The starting design is a 91-residue minibinder of three helices, and it lays its second helix along a mostly helical face of a PIN domain-containing protein from Lewinellaceae. All the structures and binding changes described here are computed predictions, not experimental observations.

Target sequence: MNRLFVDTNIVLDLLGRRKEYPAAAELFSRADRGELEICVSALTFANANYILGRQLDRLAAVRVLRDLSLVVRVVDLSGRVVRLALNDNAFTDFEDSLQYYSALESDSEVIITRNQRDFTTSKLPVLSAGEYLNSQDKG

Starting binder: NELVKEIRELLKEFRKMLKDLKKKIGRRHPKIAILITAQAEIQAKKIKEKIEELEKNGDGESVEELKKKLKELEDKVDELVEKLKKERKKQ

Backbone model:
Amino acid sequence: MNRLFVDTNIVLDLLGRRKEYPAAAELFSRADRGELEICVSALTFANANYILGRQLDRLAAVRVLRDLSLVVRVVDLSGRVVRLALNDNAFTDFEDSLQYYSALESDSEVIITRNQRDFTTSKLPVLSAGEYLNSQDKG
Amino acid sequence: NELVKEIRELLKEFRKMLKDLKKKIGRRHPKIAILITAQAEIQAKKIKEKIEELEKNGDGESVEELKKKLKELEDKVDELVEKLKKERKKQ
Repeated sequence: MNRLFVDTNIVLDLLGRRKEYPAAAELFSRADRGELEICVSALTFANANYILGRQLDRLAAVRVLRDLSLVVRVVDLSGRVVRLALNDNAFTDFEDSLQYYSALESDSEVIITRNQRDFTTSKLPVLSAGEYLNSQDKG
Repeated sequence: NELVKEIRELLKEFRKMLKDLKKKIGRRHPKIAILITAQAEIQAKKIKEKIEELEKNGDGESVEELKKKLKELEDKVDELVEKLKKERKKQ
């Protein structure tokens, strides 16, 4: 079973019906069916909580996140991940560095993001949700 | 009126969200369908806030029409949420 690390923006695309919603919805639907596994950083939950709390209310935000936790595997934000991220000067955004090392620690096969250029030094393949789906559906 | 036009567009998007939600329920994706209800909740709250803004400006006839349309969509969301709860209990 393929294991995908999905970054914060893809989760927000799903939850807020943003630009990449159609592809994000298909990915998460496949995970819901057990066809693939989606890993998400604990950092994504914190970011999503902040955004959803402003758009809805605090209790509704937690409810949505509880439902999300049933579809994805939450990757710990370990001290090791923090140390690796702090020492990697290739990332201009610290949160991207945290997510990258979380993806490695989860043994994910690919990173799914809208911003592939933010992961240019990645040892893992970095694809958009649409690119990944296309690669799986071609025979 | 620009605000009325904006609210009508938001209501149109709300209807599209409901169609998508119904489709997801029918395709047996109950967990992802629940996550999509968050979109509808966010949209409804945004519409309510803009209707309240319009109400402060004193446009009473447009406000009542828009409130009625929002209520109809909110009721449909409630029906779909109840259907989702029943689907989850079967699993």

On the binder's helix 2, Ile32 and Leu35 cover a hydrophobic patch that includes the target's Leu14, Leu15, Phe28 and Leu68. Polar contacts surround it: the binder's Asp20 and Gln39 engage the target's Arg17 and Tyr21, while its Lys31 meets Asp32 and its Glu41 pairs with Arg63. Each mutant is built on the baseline, the best design so far, and compared with it.

The Q39E mutant, set against the starting baseline, is a weaker predicted binder. The binder's Gln39 hydrogen-bonds to the target's Arg17 and to the backbone of Leu14. Glutamate keeps the shape but cannot donate a hydrogen bond to a backbone carbonyl, which may outweigh any attraction to Arg17. The mutant has no reliable placement on the target, so its contacts are unknown.

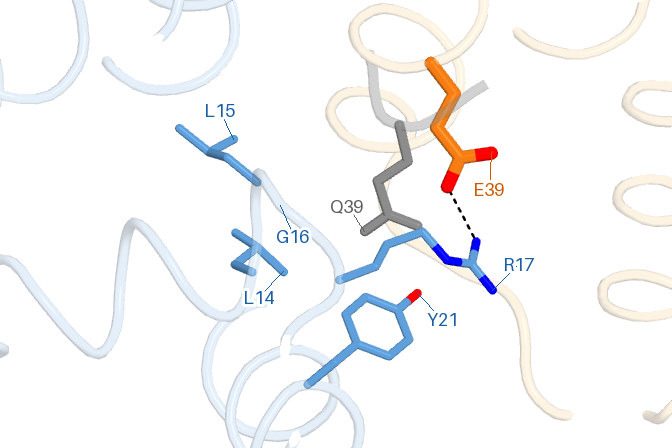
Q39E beside the target's Leu14, Leu15, Arg17 and Tyr21, with the old side chain gray, the new one orange and target residues blue. In every panel, a dashed line is a polar contact in that particular model; the text goes by what most predictions agree on, which may be fewer bonds.

D20Y with Q39L produces looser predicted binding. The binder gives up the carboxylate that pairs with the target's Arg17 and the amide that bonds to Leu14's backbone. Either loss could matter, and the complex is too uncertain to separate them.

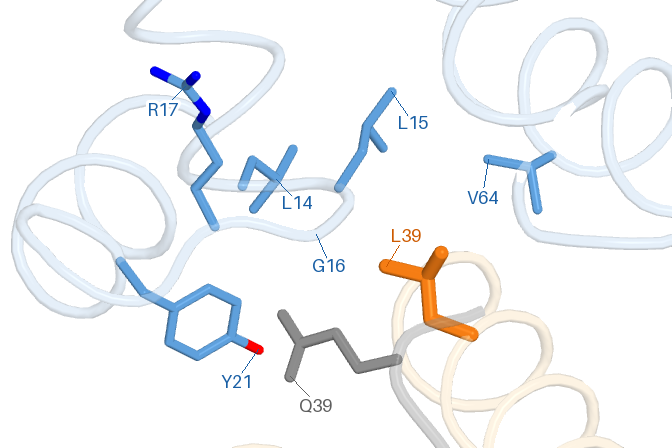
Q39L among the target's Leu14, Leu15, Arg17, Tyr21 and Val64.

With D20N and P30D, the binder is expected to bind less avidly. Asparagine cannot keep Asp20's salt bridge to the target's Arg17, and the binder's Pro30, which only grazes the target's Asp32, becomes a like charge. Both are plausible costs, but no dependable pose emerges.

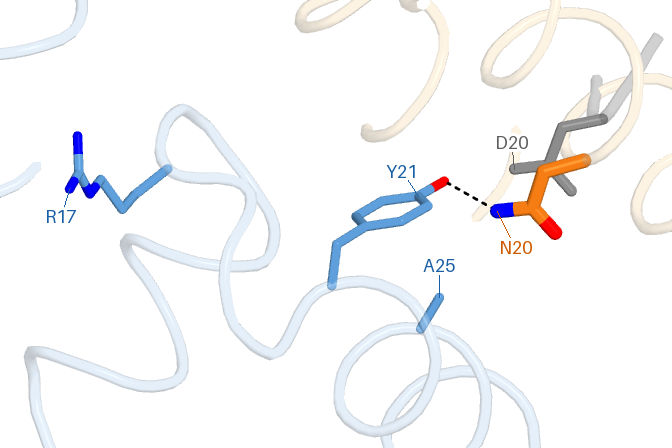
D20N near the target's Arg17, Tyr21 and Ala25.

The mutant combining K31S and Q39E is a weaker binder in the model, again with no settled position. Serine is probably too short to lie along the target's Asp32 and Val71 as Lys31 does. Since Q39E is unfavorable alone, this says little about Ser31.

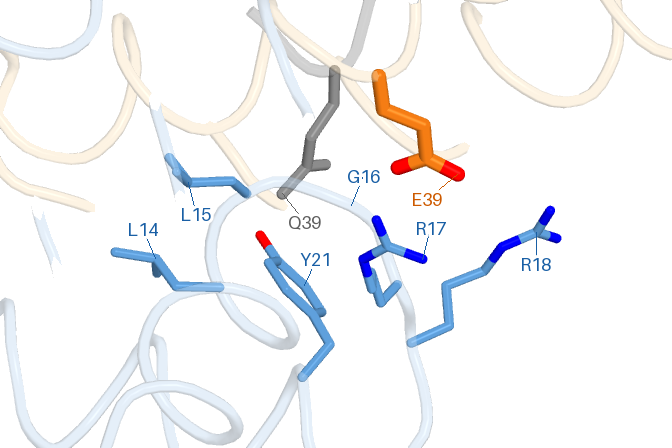
Q39E with the target's Leu14, Leu15, Arg17, Arg18 and Tyr21.

D20E produces tighter predicted binding. The binder's Glu20 keeps the salt bridge to the target's Arg17 and the hydrogen bond to Tyr21, and now also rests against that ring. The extra methylene probably adds contact while preserving the charge. Elsewhere, the binder's Lys24 gains a hydrogen bond to the target's Ser29 and its Lys31 reaches Leu70, while Ile32 trades the target's Leu14 for Val71 and some other hydrophobic contacts lapse. This mutant becomes the baseline.

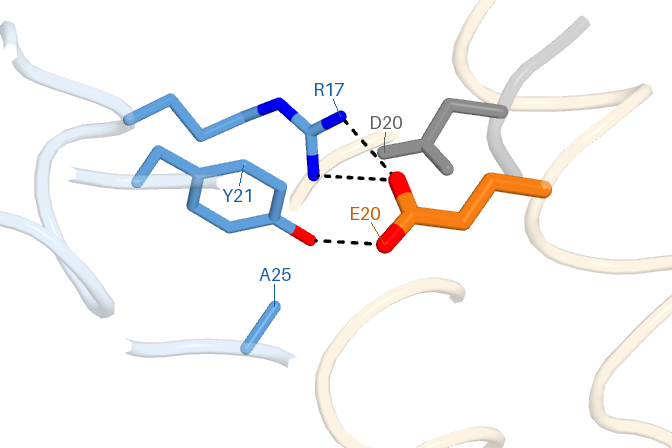
D20E next to the target's Arg17, Tyr21 and Ala25.

With L35N, the binder is expected to bind far less avidly. Its Leu35 sits among the target's Leu14, Leu15, Val64 and Asp67. A polar amide in this largely greasy site would likely shed water without finding good partners, and the model cannot place the mutant with confidence.

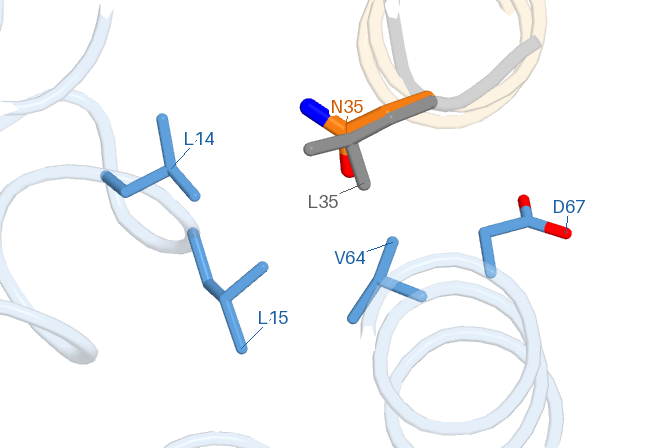
L35N, laid onto the earlier design's pose, with the target's Leu14, Leu15, Val64 and Asp67.

The mutant carrying P30E and K31Q is a far weaker predicted binder. In the baseline, the binder's Lys31 forms a salt bridge with the target's Asp32 and lies against Leu70 and Val71. Removing that positive charge and adding an acid next door probably makes Asp32 an unwelcoming neighbor, though the pose is unresolved and neither change is tested alone.

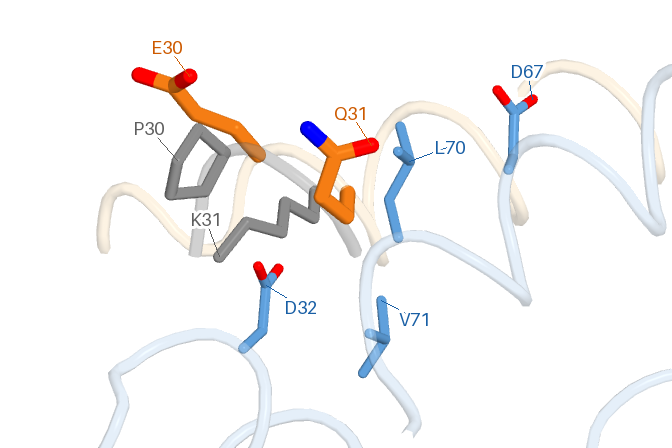
K31Q and P30E near the target's Asp32, Asp67, Leu70 and Val71.

A38E produces roughly equivalent predicted binding. The binder's Ala38 simply touches the target's Arg63, whereas glutamate forms a salt bridge with it but also comes close to the acidic Asp67. The binder's Glu20 meanwhile loses its bonds to the target's Arg17 and Tyr21. Gains and costs seem to cancel, and the baseline stays.

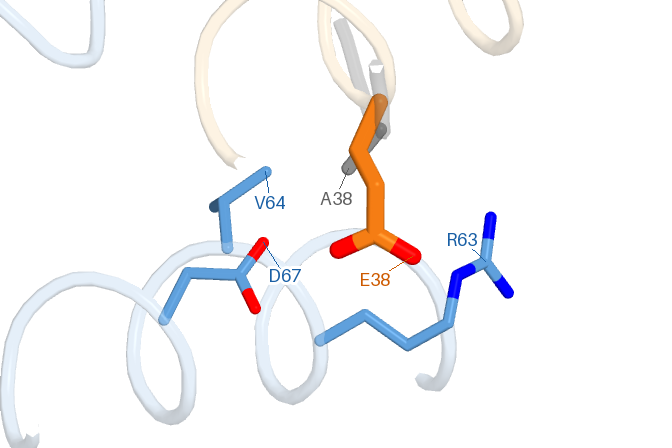
A38E beside the target's Arg63, Val64 and Asp67.

With K45G, the binder is expected to bind less avidly. Its Lys45 pairs with the target's Asp57 in this baseline, and glycine makes no lasting contact. The lost salt bridge is a likely cause, and glycine may also loosen the helix.

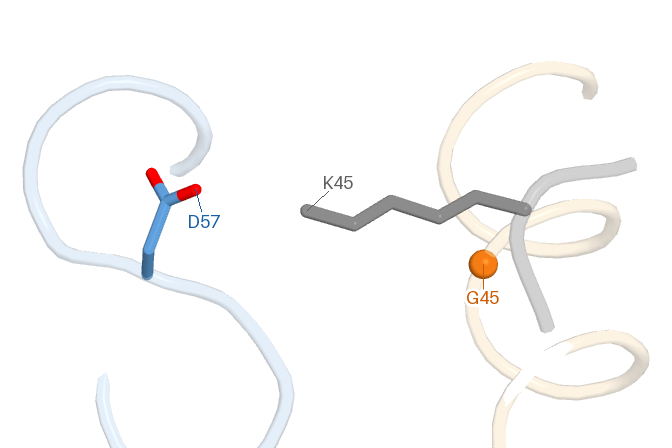
K45G opposite the target's Asp57.

The E13L mutant is a stronger predicted binder. The binder's Glu13 has no persistent contact with the target, and leucine only brushes Arg17, so the contacts do not explain the gain. Leu13 joins Glu20 in the baseline.

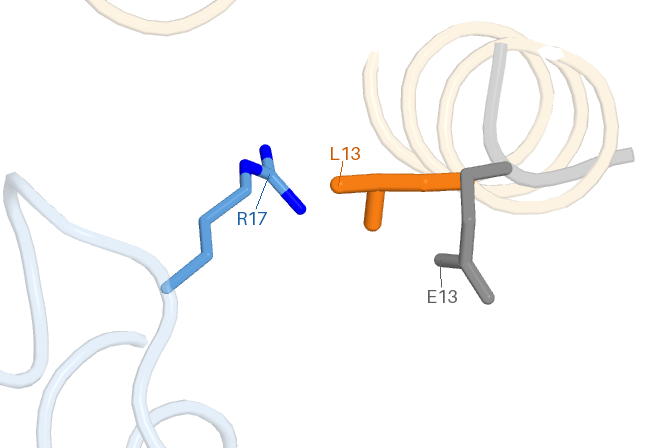
E13L near the target's Arg17.

K45E produces much looser predicted binding, with no trustworthy pose. It puts an acid where the binder's lysine pairs with the target's Asp57. Reversing the charge appears to cost more than removing it did, as repulsion from Asp57 would suggest.

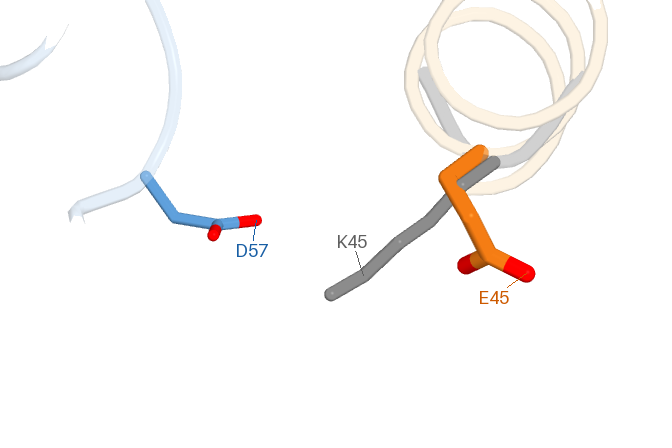
K45E, laid onto the earlier design's pose, with the target's Asp57.

With I32M and A38S, the binder is expected to bind far more avidly. Its Met32 keeps isoleucine's contacts with the target's Phe28 and Asp32, including the backbone hydrogen bond, but lets go of Val71. Its Ser38 stays against the target's Arg63 and adds hydrogen bonds to both Arg63 and Asp67, while Ile34 gains contact with Leu70. A hydroxyl can both accept and donate, which may suit a spot between opposite charges, but this mutant cannot divide the credit. Both changes enter the baseline.

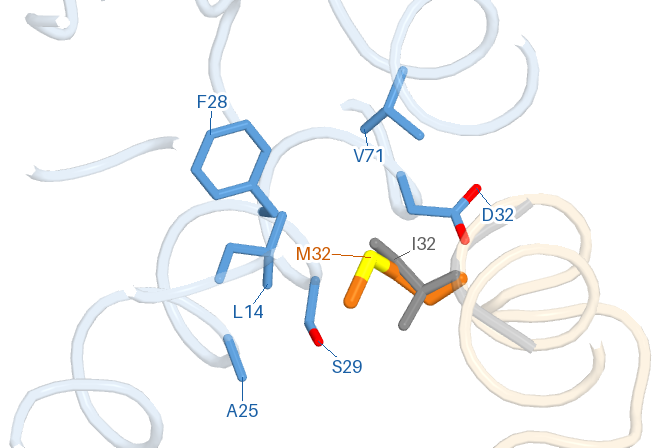
I32M among the target's Leu14, Phe28, Ser29, Asp32 and Val71.

The K24D mutant is a weaker binder in the model. The binder's Lys24 hydrogen-bonds to the target's Ser29, despite lying near the positive Arg33. Aspartate hardly reaches Ser29, and the binder's Leu35 and Gln39 both lose their hold on the target's Leu14. Reach seems to matter more here than relieving the like charge.

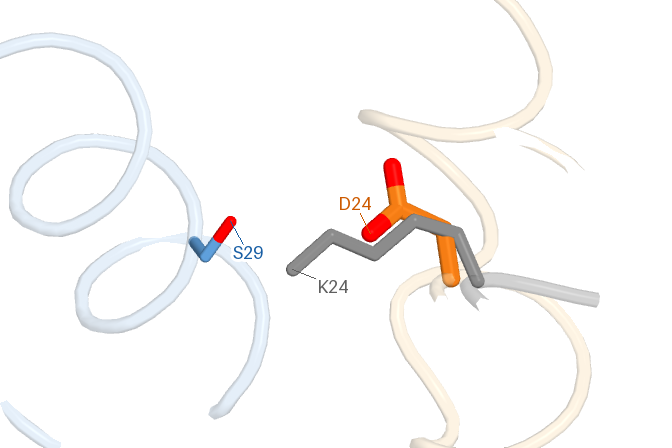
K24D beside the target's Ser29.

H29Y produces about the same predicted binding. In the binder's loop, tyrosine does what histidine does, leaning on the target's Ser29 and Arg33 and hydrogen-bonding to Arg33. Either polar ring appears to serve, and the baseline keeps His29.

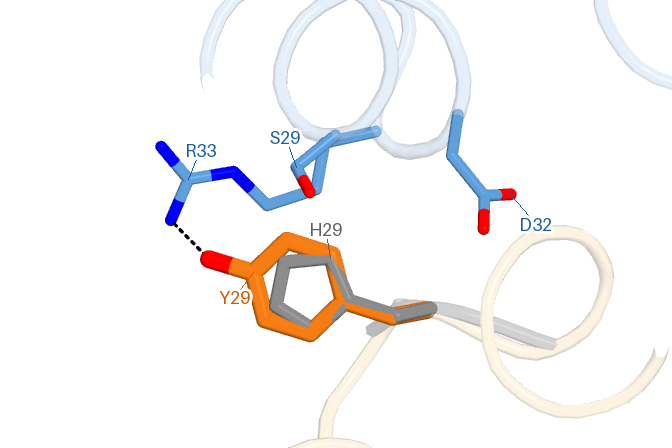
H29Y with the target's Ser29, Asp32 and Arg33.

With Q39M, the binder is expected to bind less avidly. Its Gln39 here hydrogen-bonds to the target's Arg17 and the backbones of Leu14 and Leu15, while methionine merely touches Leu15. The binder's Leu35 also slips off the target's Leu14, Leu15 and Val64. Together with the glutamate result, this suggests the site needs the amide itself.

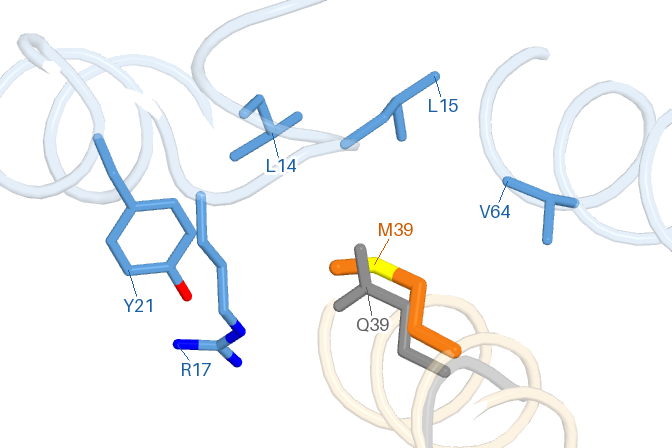
Q39M among the target's Leu14, Leu15, Arg17, Tyr21 and Val64.

The mutant pairing K5D with M17A is a far weaker predicted binder. Binder position 5 stays clear of the target with either residue. The binder's Met17 lies against the target's Arg17, which alanine scarcely reaches, and Gln39 loses its contacts with that arginine too. Methionine may hold Arg17 in place for its partners, although an indirect effect of K5D cannot be excluded.

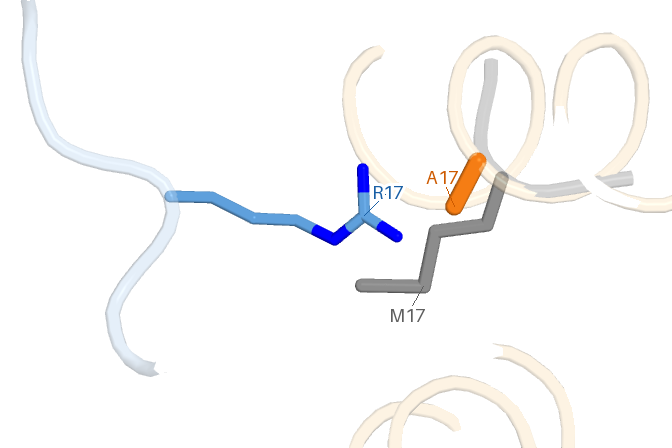
M17A next to the target's Arg17.

S38E produces much looser predicted binding. The binder trades serine's hydrogen bonds to the target's Arg63 and Asp67 for a salt bridge to the first and a like charge near the second. As with A38E, its Glu20 loses the bonds to the target's Arg17 and Tyr21. Glutamate matched alanine earlier but falls well short of serine, which suggests that Ser38 contributed to the gain it shared with Met32.

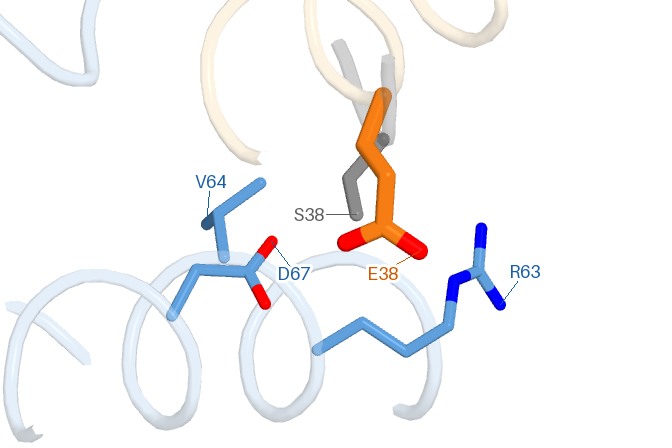
S38E beside the target's Arg63, Val64 and Asp67.

With I42M, the binder is expected to bind less avidly. Its Ile42 rests on the target's Ala60, while methionine reaches Leu56 and Val64 instead. The binder's Ser38 loses its hold on the target's Arg63, and Leu35 leaves Leu14, so the longer side chain may nudge helix 2 out of its seat. The baseline stays.

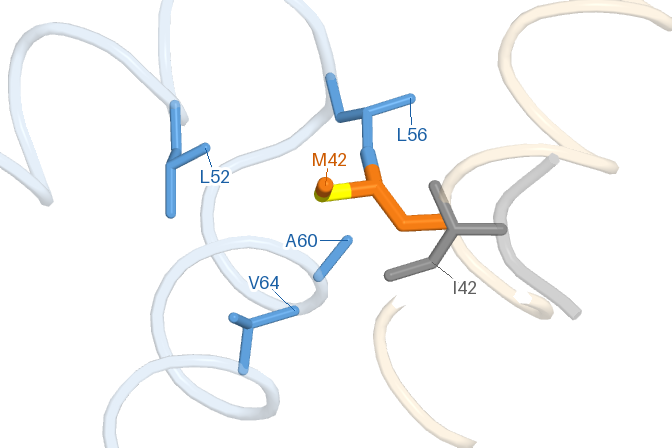
I42M among the target's Leu52, Leu56, Ala60 and Val64.

The best design overall carries E13L, D20E, I32M and A38S. It is predicted to bind far better than the start, and its interface is modelled with confidence.

Final binder: NELVKEIRELLKLFRKMLKELKKKIGRRHPKMAILITSQAEIQAKKIKEKIEELEKNGDGESVEELKKKLKELEDKVDELVEKLKKERKKQ

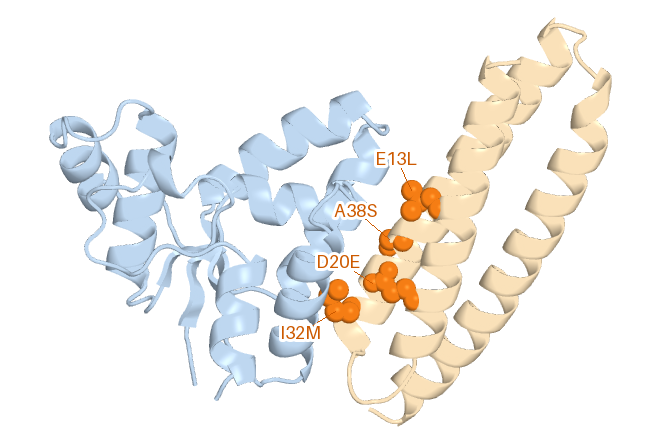
The whole final complex, with the target pale blue, the binder pale orange and the side chains that differ from the start as orange spheres.

The predictions favor a hydrophobic center on helix 2, with the binder's Leu35 over the target's Leu14, Leu15 and Val64, Met32 against Phe28, and the branched Ile42 on Ala60. Around the target's Arg17 they favor an amide at binder position 39, glutamate at 20 and probably a long nonpolar side chain at 17. Leucine at 13 also helps, for unclear reasons. Between the target's Arg63 and Asp67, a small hydroxyl at binder position 38 does best of the residues tried.

At the rim, the predictions favor lysine at binder position 24 for the target's Ser29, and probably at 31 beside Asp32. They also favor lysine at 45, although its salt bridge to Asp57 is not a steady feature of the final model. Position 29 accepts histidine or tyrosine. The changes to avoid are a polar residue at 35, replacement of the amide at 39, methionine at 42, and acids at 24, at 45 or in place of Ser38. Acids at 30 are also suspect, though they were only tried alongside other changes.